# Fitting a minibinder to thioredoxin

The binder covered the surface around the active site of thioredoxin from Succinimonas, a patch made of several loops and the start of a helix. This surface combined an exposed tryptophan and a group of isoleucines with charged side chains nearby.

Target sequence: MSEVIEIDDSVFDEKVFQNKKPVLVDFYAKWCGPCRMLAPVIAEVAGETQDMDFCSVDIEKAPALAAKFGIRNIPTLLLFNGNDLVARQTGALAKPQLKEFINQAL

Starting minibinder, 84 residues: GNEVYAQLDEDVVYSLEAFAFEQGLSPRTKLLLARRLLEIKREQPRAYRRFVNALKRAQGTIAAHRRIVRAAFGRALREVRAAQ

This is the structural model for those sequences.
Amino acid sequence: MSEVIEIDDSVFDEKVFQNKKPVLVDFYAKWCGPCRMLAPVIAEVAGETQDMDFCSVDIEKAPALAAKFGIRNIPTLLLFNGNDLVARQTGALAKPQLKEFINQAL
Amino acid sequence: GNEVYAQLDEDVVYSLEAFAFEQGLSPRTKLLLARRLLEIKREQPRAYRRFVNALKRAQGTIAAHRRIVRAAFGRALREVRAAQ
């Protein structure tokens, strides 16, 4: 079962770009209400999904990473296959929509 | 210490933590800023409530949140430093 792993600039290449599995990355901040609502939905889906990894990035702790991907609104979900950014979604999602979103990399 | 933070709105505390990290504030300066914010909550409750509502309306727009927080907390921080 997957767990959501907090990452930053120092491990992003290793955890996302070099990963053999697809990766969902949740860009968030602690002050963001919709981010706090989305986090448990991602955790639930991560617990049910074995063929990909799930990461989170605190944009206050990793501002350069947020800038690199043009993150202006949060939450923002990025979906990666290696170096390939497969899909991008801004805003909180309910569980069915999140499952549909991650299917784009499966 | 924790008593001050418990008396502030949760959204204000989250935003204060983000501001303190961005500005590299020491724990002592962060606490003094929190005390100043609590004074404002008590002495100017309508102004404080308008600030809390503005934070909630930013709704994850990074630039809007940053602008609101820097304006309000920046002013309060200058007041804290002037008193020291």

All structures and effects on binding described here were computed, and none was tested by experiment. Each candidate was made from the best design up to that point, called the parent.

## 1. Glu22 to Gln

The Glu22 to Gln candidate's affinity was estimated to be higher than the parent's. In binder helix 2, Glu22 had made no lasting contact, whereas Gln22 hydrogen-bonded to the backbone and side chain of target Glu60. An amide can donate hydrogen bonds where a carboxylate would face a like charge, which probably explains the gain. The mutation was kept.

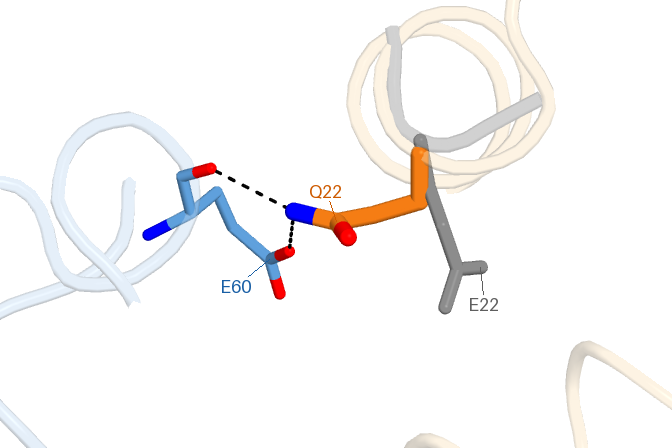
Glu22 to Gln beside target Glu60, with the old side chain gray, the new one orange and the target blue. The close-ups each come from a single predicted structure, whose polar contacts are dashed; the text counts only contacts that most of the models share.

## 2. Asp11 to Asn, Gln59 to Phe, Ile62 to Glu

In the model, these mutations seemed highly unfavorable to binding and were dropped. No reliable bound arrangement emerged. In the parent, Asp11 formed a salt bridge with target Arg36, loop residue Gln59 grazed the active site, and Ile62 of helix 5 nestled among target Ile59, Ile71, Arg72 and Ile74. Burying a charge there was a plausible cause, though not an isolated one.

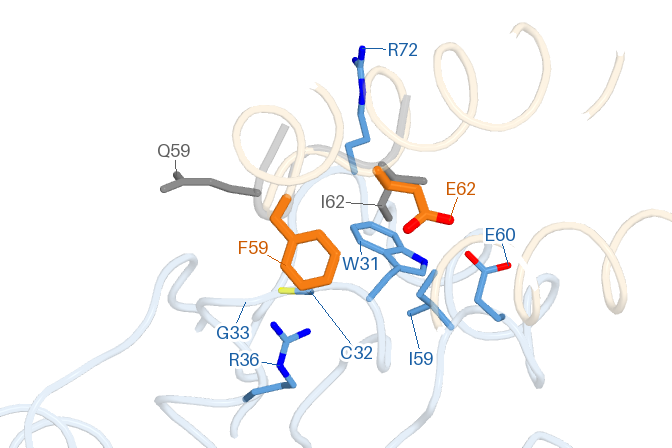
Ile62 to Glu and Gln59 to Phe, overlaid on the parent's pose, with target Trp31, Arg36, Ile59 and Arg72.

## 3. Gln22 to Thr, Thr61 to Ala, His65 to Ala

Together, these mutations greatly lowered predicted affinity, and the parent stayed. The shorter Thr22 lost the hydrogen bonds to target Glu60, and loop residue Ala61 lost the one to target Asn73. Ala65, in helix 5, still met target Trp31 but had no ring to offer. The losses may have added up.

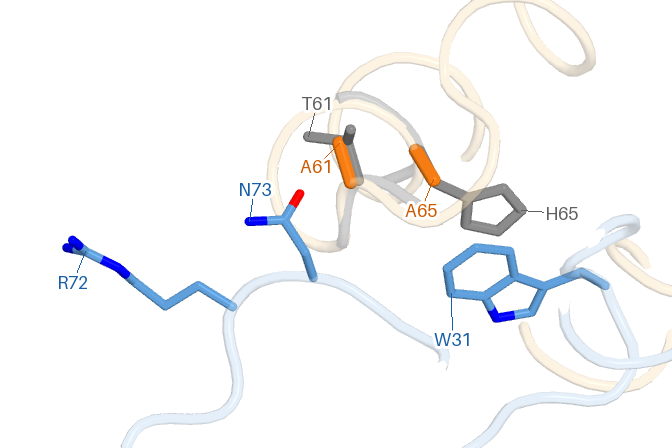
Thr61 to Ala and His65 to Ala with target Trp31, Arg72 and Asn73.

## 4. Thr61 to Phe

Affinity with Thr61 to Phe was estimated to be close to the parent's, and the mutation was not kept. The ring lay against target Asn73, to which threonine had hydrogen-bonded. Packing may have compensated, or the bond may have been worth little.

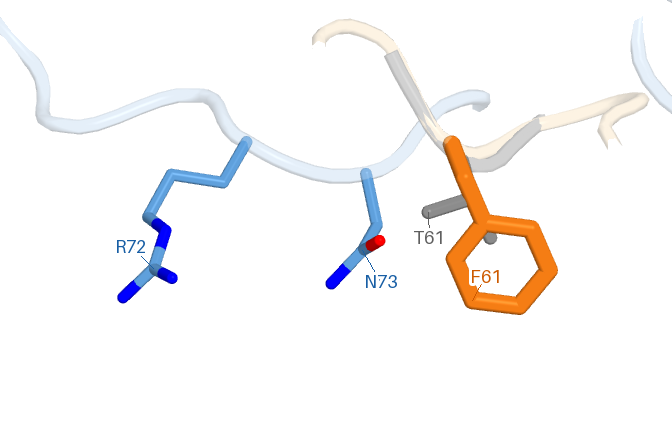
Thr61 to Phe with target Arg72 and Asn73.

## 5. Gly60 to Ser, Phe73 to Met

This pair appeared favorable to predicted binding and gave the new parent. Ser60 preserved the binder loop's backbone hydrogen bond with target Ile74 and added another from its hydroxyl to that residue's backbone. Binder position 73, in helix 5, had no persistent contact before or after. Serine was therefore the likelier contributor, although it was not tried alone.

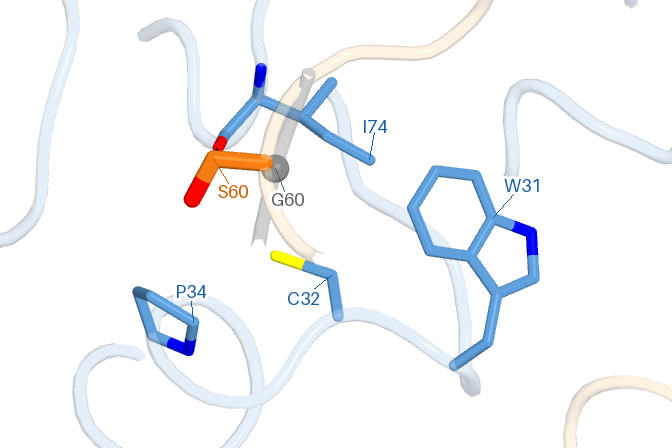
Gly60 to Ser with target Trp31, Cys32, Pro34 and Ile74.

## 6. Tyr14 to Glu, Phe21 to Trp, His65 to Arg

Relative to the parent, these mutations sharply lowered computed affinity and were discarded. Tyr14, in helix 2, had spanned target Lys30, Trp31 and Arg36, but Glu14 reached only Trp31. Trp21 and Arg65 maintained contact with target Lys61 and Trp31, respectively. Elsewhere, Asp11 lost its salt bridge to target Arg36, and Gln59 its packing against target Pro34. Charged side chains probably covered the tryptophan less well than rings had.

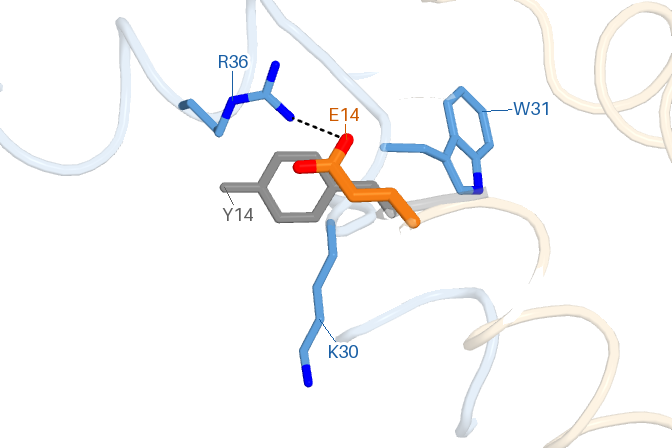
Tyr14 to Glu with target Lys30, Trp31 and Arg36.

## 7. Tyr14 to Met, Arg66 to Leu

This candidate's affinity was estimated to be lower than the parent's, so it was set aside. Met14 touched the same target residues as tyrosine, while Leu66, in helix 5, gave up arginine's salt bridge with target Glu60. The missing charge pair could explain the decline, as could exchanging a flat ring for a flexible chain.

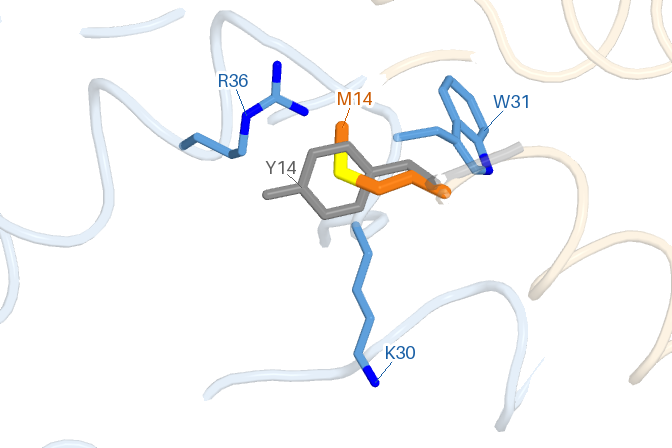
Tyr14 to Met with target Lys30, Trp31 and Arg36.

## 8. Phe21 to Tyr, Val52 to Ala

These mutations seemed inconsequential for modelled binding, and the parent remained. Tyr21 rested against target Glu60 as well as Lys61, which phenylalanine already touched. Position 52, in binder helix 4, made no stable target contact with either side chain. The extra contact brought no evident net benefit.

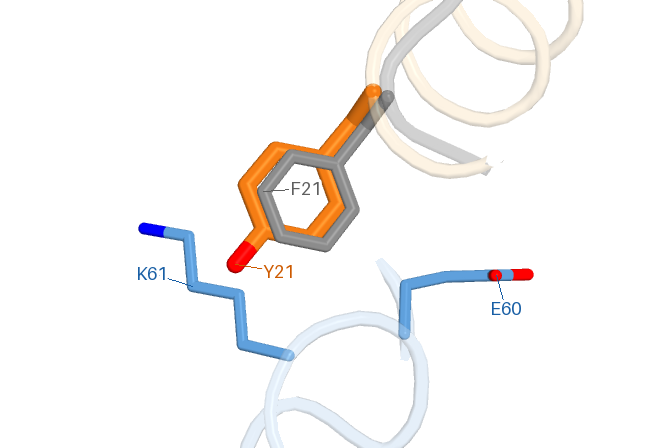
Phe21 to Tyr with target Glu60 and Lys61.

## 9. Phe21 to Trp, Ser60 to Met, Ile62 to Val

Predicted affinity was neither clearly raised nor lowered by this set, which was not adopted. Trp21 gained a hydrogen bond to the backbone of target Glu60. Met60 traded the hydroxyl's bond for packing against target Pro34, and the smaller Val62 no longer reached target Ile71. The backbone pairing with target Arg72 and Ile74 survived, and gains and losses may have cancelled.

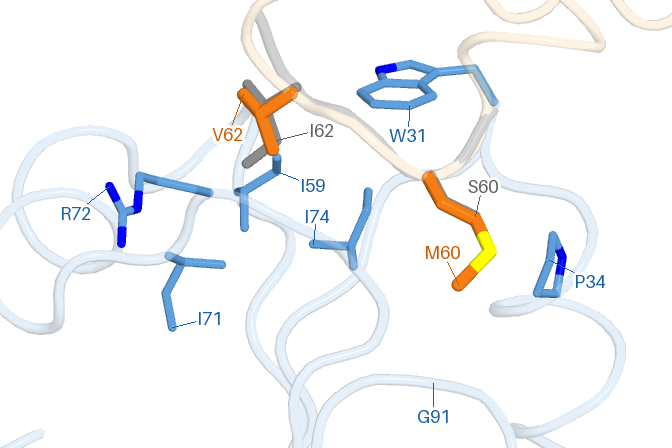
Ile62 to Val and Ser60 to Met with target Pro34, Ile59, Ile71, Arg72 and Ile74.

## 10. Gln59 to Glu

The estimated affinity of the Gln59 to Glu candidate was near that of the parent, which was retained. Both residues hydrogen-bonded to the backbone of target Gly33 and leaned on target Pro34. Their shared shape apparently mattered more than their difference in charge.

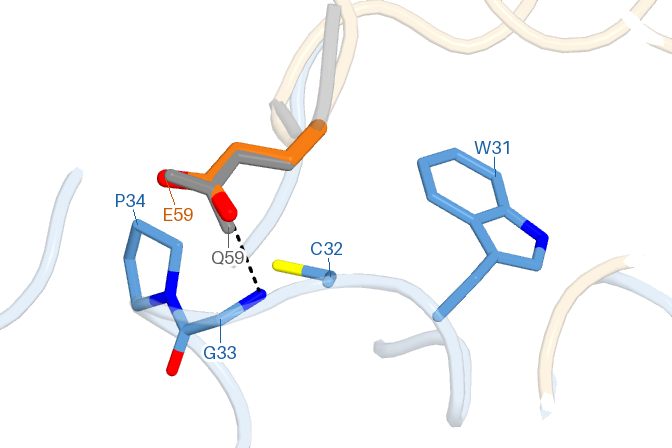
Gln59 to Glu with target Trp31, Cys32, Gly33 and Pro34.

## 11. Tyr14 to Gln, Ser60 to Phe, Ile62 to Glu

Placed in the parent, these mutations looked very unfavorable to predicted binding and were rejected. The modelled complex was too uncertain to assign contacts. The candidate lacked both the tyrosine ring that had met target Trp31 and the hydroxyl that had bonded to target Ile74. As in candidate 2, glutamate probably suited the target's isoleucines poorly.

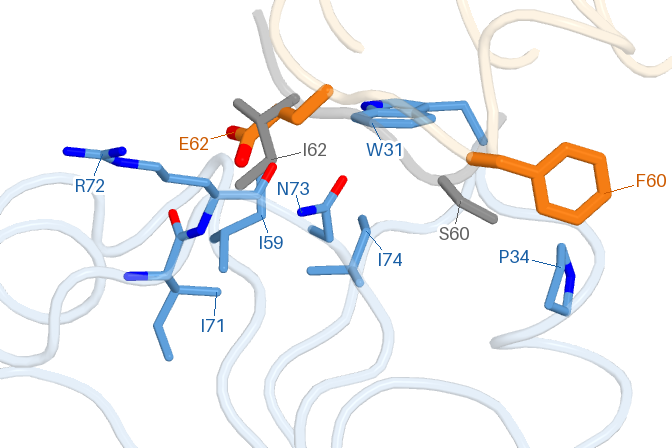
Ile62 to Glu and Ser60 to Phe, overlaid on the parent's pose, with target Pro34, Ile59, Ile71 and Ile74.

## 12. Gln59 to Tyr, Thr61 to Gln

With these loop mutations, computed affinity fell far below the parent's, and neither was kept. The binder could not be placed with confidence. In the parent, Gln59 had fitted against target Gly33 and Pro34, and Thr61 had bonded to target Asn73. Since position 61 had tolerated phenylalanine, a bulky ring at 59 was the stronger suspect.

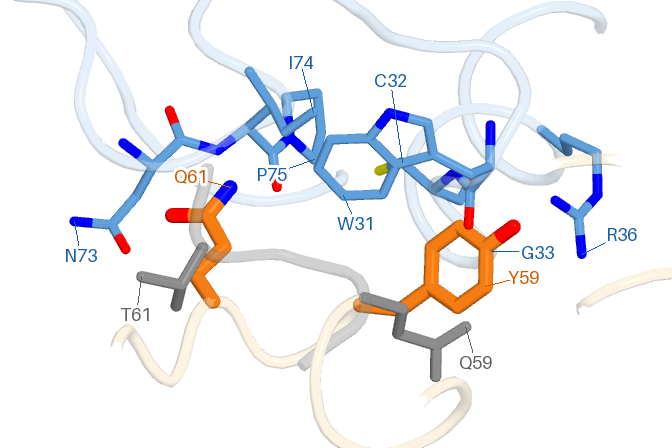
Gln59 to Tyr and Thr61 to Gln, overlaid on the parent's pose, with target Trp31, Gly33, Arg36 and Asn73.

## 13. Glu10 to Trp, Phe21 to Leu, Thr61 to Asp

This candidate's affinity was estimated to exceed the parent's, and all three mutations were carried forward. Glu10, in helix 2, had lacked a regular partner, but Trp10 lay against target Trp31 and Arg36. Leu21 touched target Glu60 as well as Lys61, while Asp61 lost the hydrogen bond to target Asn73.

Neighboring contacts shifted too. Binder Glu17 gained a salt bridge with target Lys30, and binder Asp11 and Tyr14 both let go of target Arg36. The broad indole surface plausibly outweighed these losses, but no candidate separated its contribution.

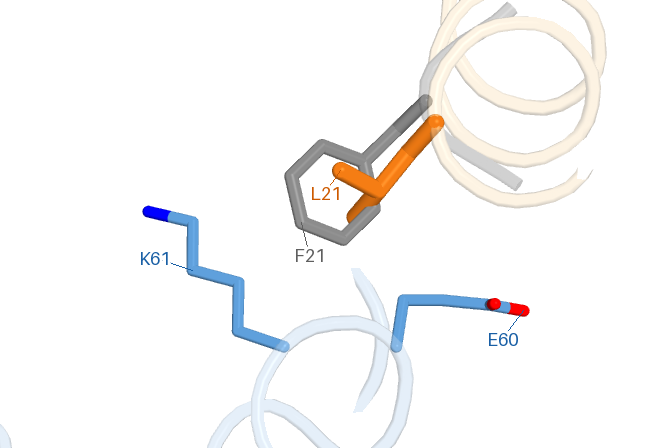
Phe21 to Leu with target Glu60 and Lys61.

## 14. Tyr14 to Leu, Ile62 to Leu, His65 to Leu

The three leucines seemed severely unfavorable to modelled binding, so the parent stood. No dependable pose was found. Tyr14 and His65 had both contacted target Trp31, and Ile62 had sat among the target's isoleucines. Hydrophobicity alone apparently could not replace the shape of one or more of these side chains.

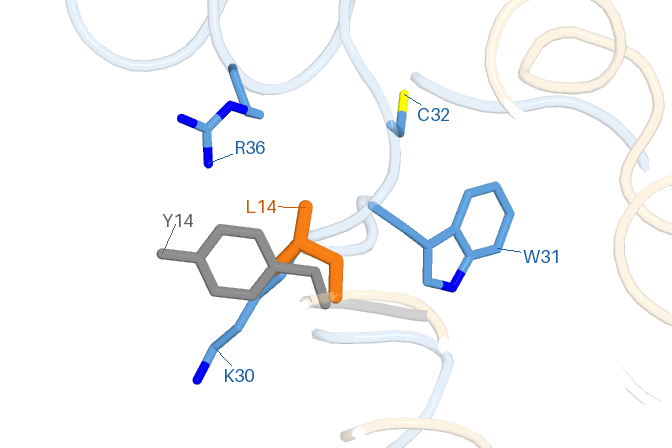
Tyr14 to Leu, overlaid on the parent's pose, with target Lys30, Trp31, Cys32 and Arg36.

## 15. Glu17 to Asp, Ile62 to Val, His65 to Phe

This combination lowered predicted affinity by a wide margin and was dropped. The shorter Asp17 lost the salt bridge to target Lys30, and Val62 lost touch with target Ile71. Phe65 still met target Trp31, but binder Trp10 no longer did. Valine had been tolerated in candidate 9, which pointed tentatively to the other two mutations.

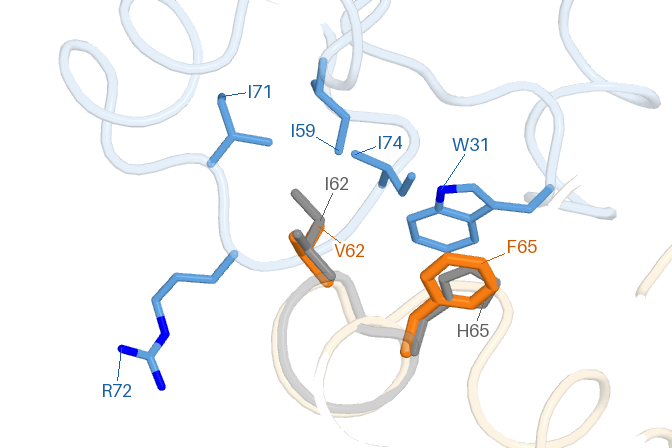
Ile62 to Val and His65 to Phe with target Trp31, Ile59, Ile71, Arg72 and Ile74.

## 16. Ser60 to Gly, Asp61 to Ser, Ile62 to Val

Estimated affinity with these mutations was about equal to that of the parent, which stayed. Gly60 and Val62 held their backbone bonds but lost, respectively, the hydroxyl bond to target Ile74 and the contact with target Ile71. Ser61, like aspartate, only brushed the target. Glu17's salt bridge to target Lys30 and Gln59's bond to target Gly33 also disappeared.

The contacts did not explain why these losses cost so little. The result did suggest that His65 to Phe had been the main liability in candidate 15.

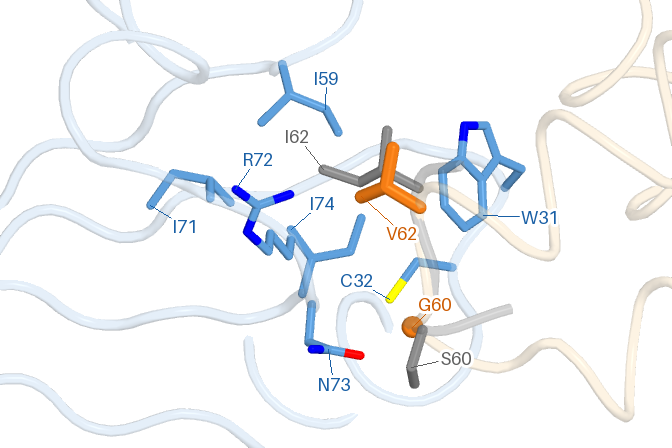
Ile62 to Val and Ser60 to Gly with target Trp31, Ile59, Ile71, Arg72 and Ile74.

## What this target wants from a binder

Candidate 13 was the best design, with predicted binding far better than at the start. It carried Glu10 to Trp, Phe21 to Leu, Glu22 to Gln, Gly60 to Ser, Thr61 to Asp and Phe73 to Met.

Final sequence: GNEVYAQLDWDVVYSLEAFALQQGLSPRTKLLLARRLLEIKREQPRAYRRFVNALKRAQSDIAAHRRIVRAAMGRALREVRAAQ

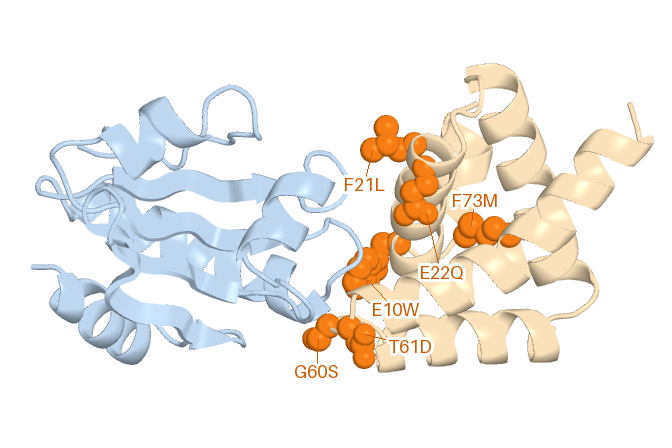
The final complex, with the target pale blue, the binder pale orange and side chains that differ from the start as orange spheres.

The predictions favored a branched hydrophobic anchor at binder position 62, with isoleucine retained and valine tolerated. Backbone hydrogen bonds from positions 60 and 62 to target Ile74 and Arg72 secured this region. Around target Trp31, the preferred design placed the rings of Trp10, Tyr14 and His65.

Target Glu60 was best served by a hydrogen-bonding amide at binder position 22, the only gain traced to a single mutation, and probably by the positive charge of Arg66. Binder positions 21, 60 and 61 accepted varied side chains, and the Glu17 salt bridge appeared dispensable.

The predictions disfavored glutamate at binder position 62, aromatic rings at 59, and every replacement tried for Tyr14 or His65, although each of these warnings came from candidates with several mutations.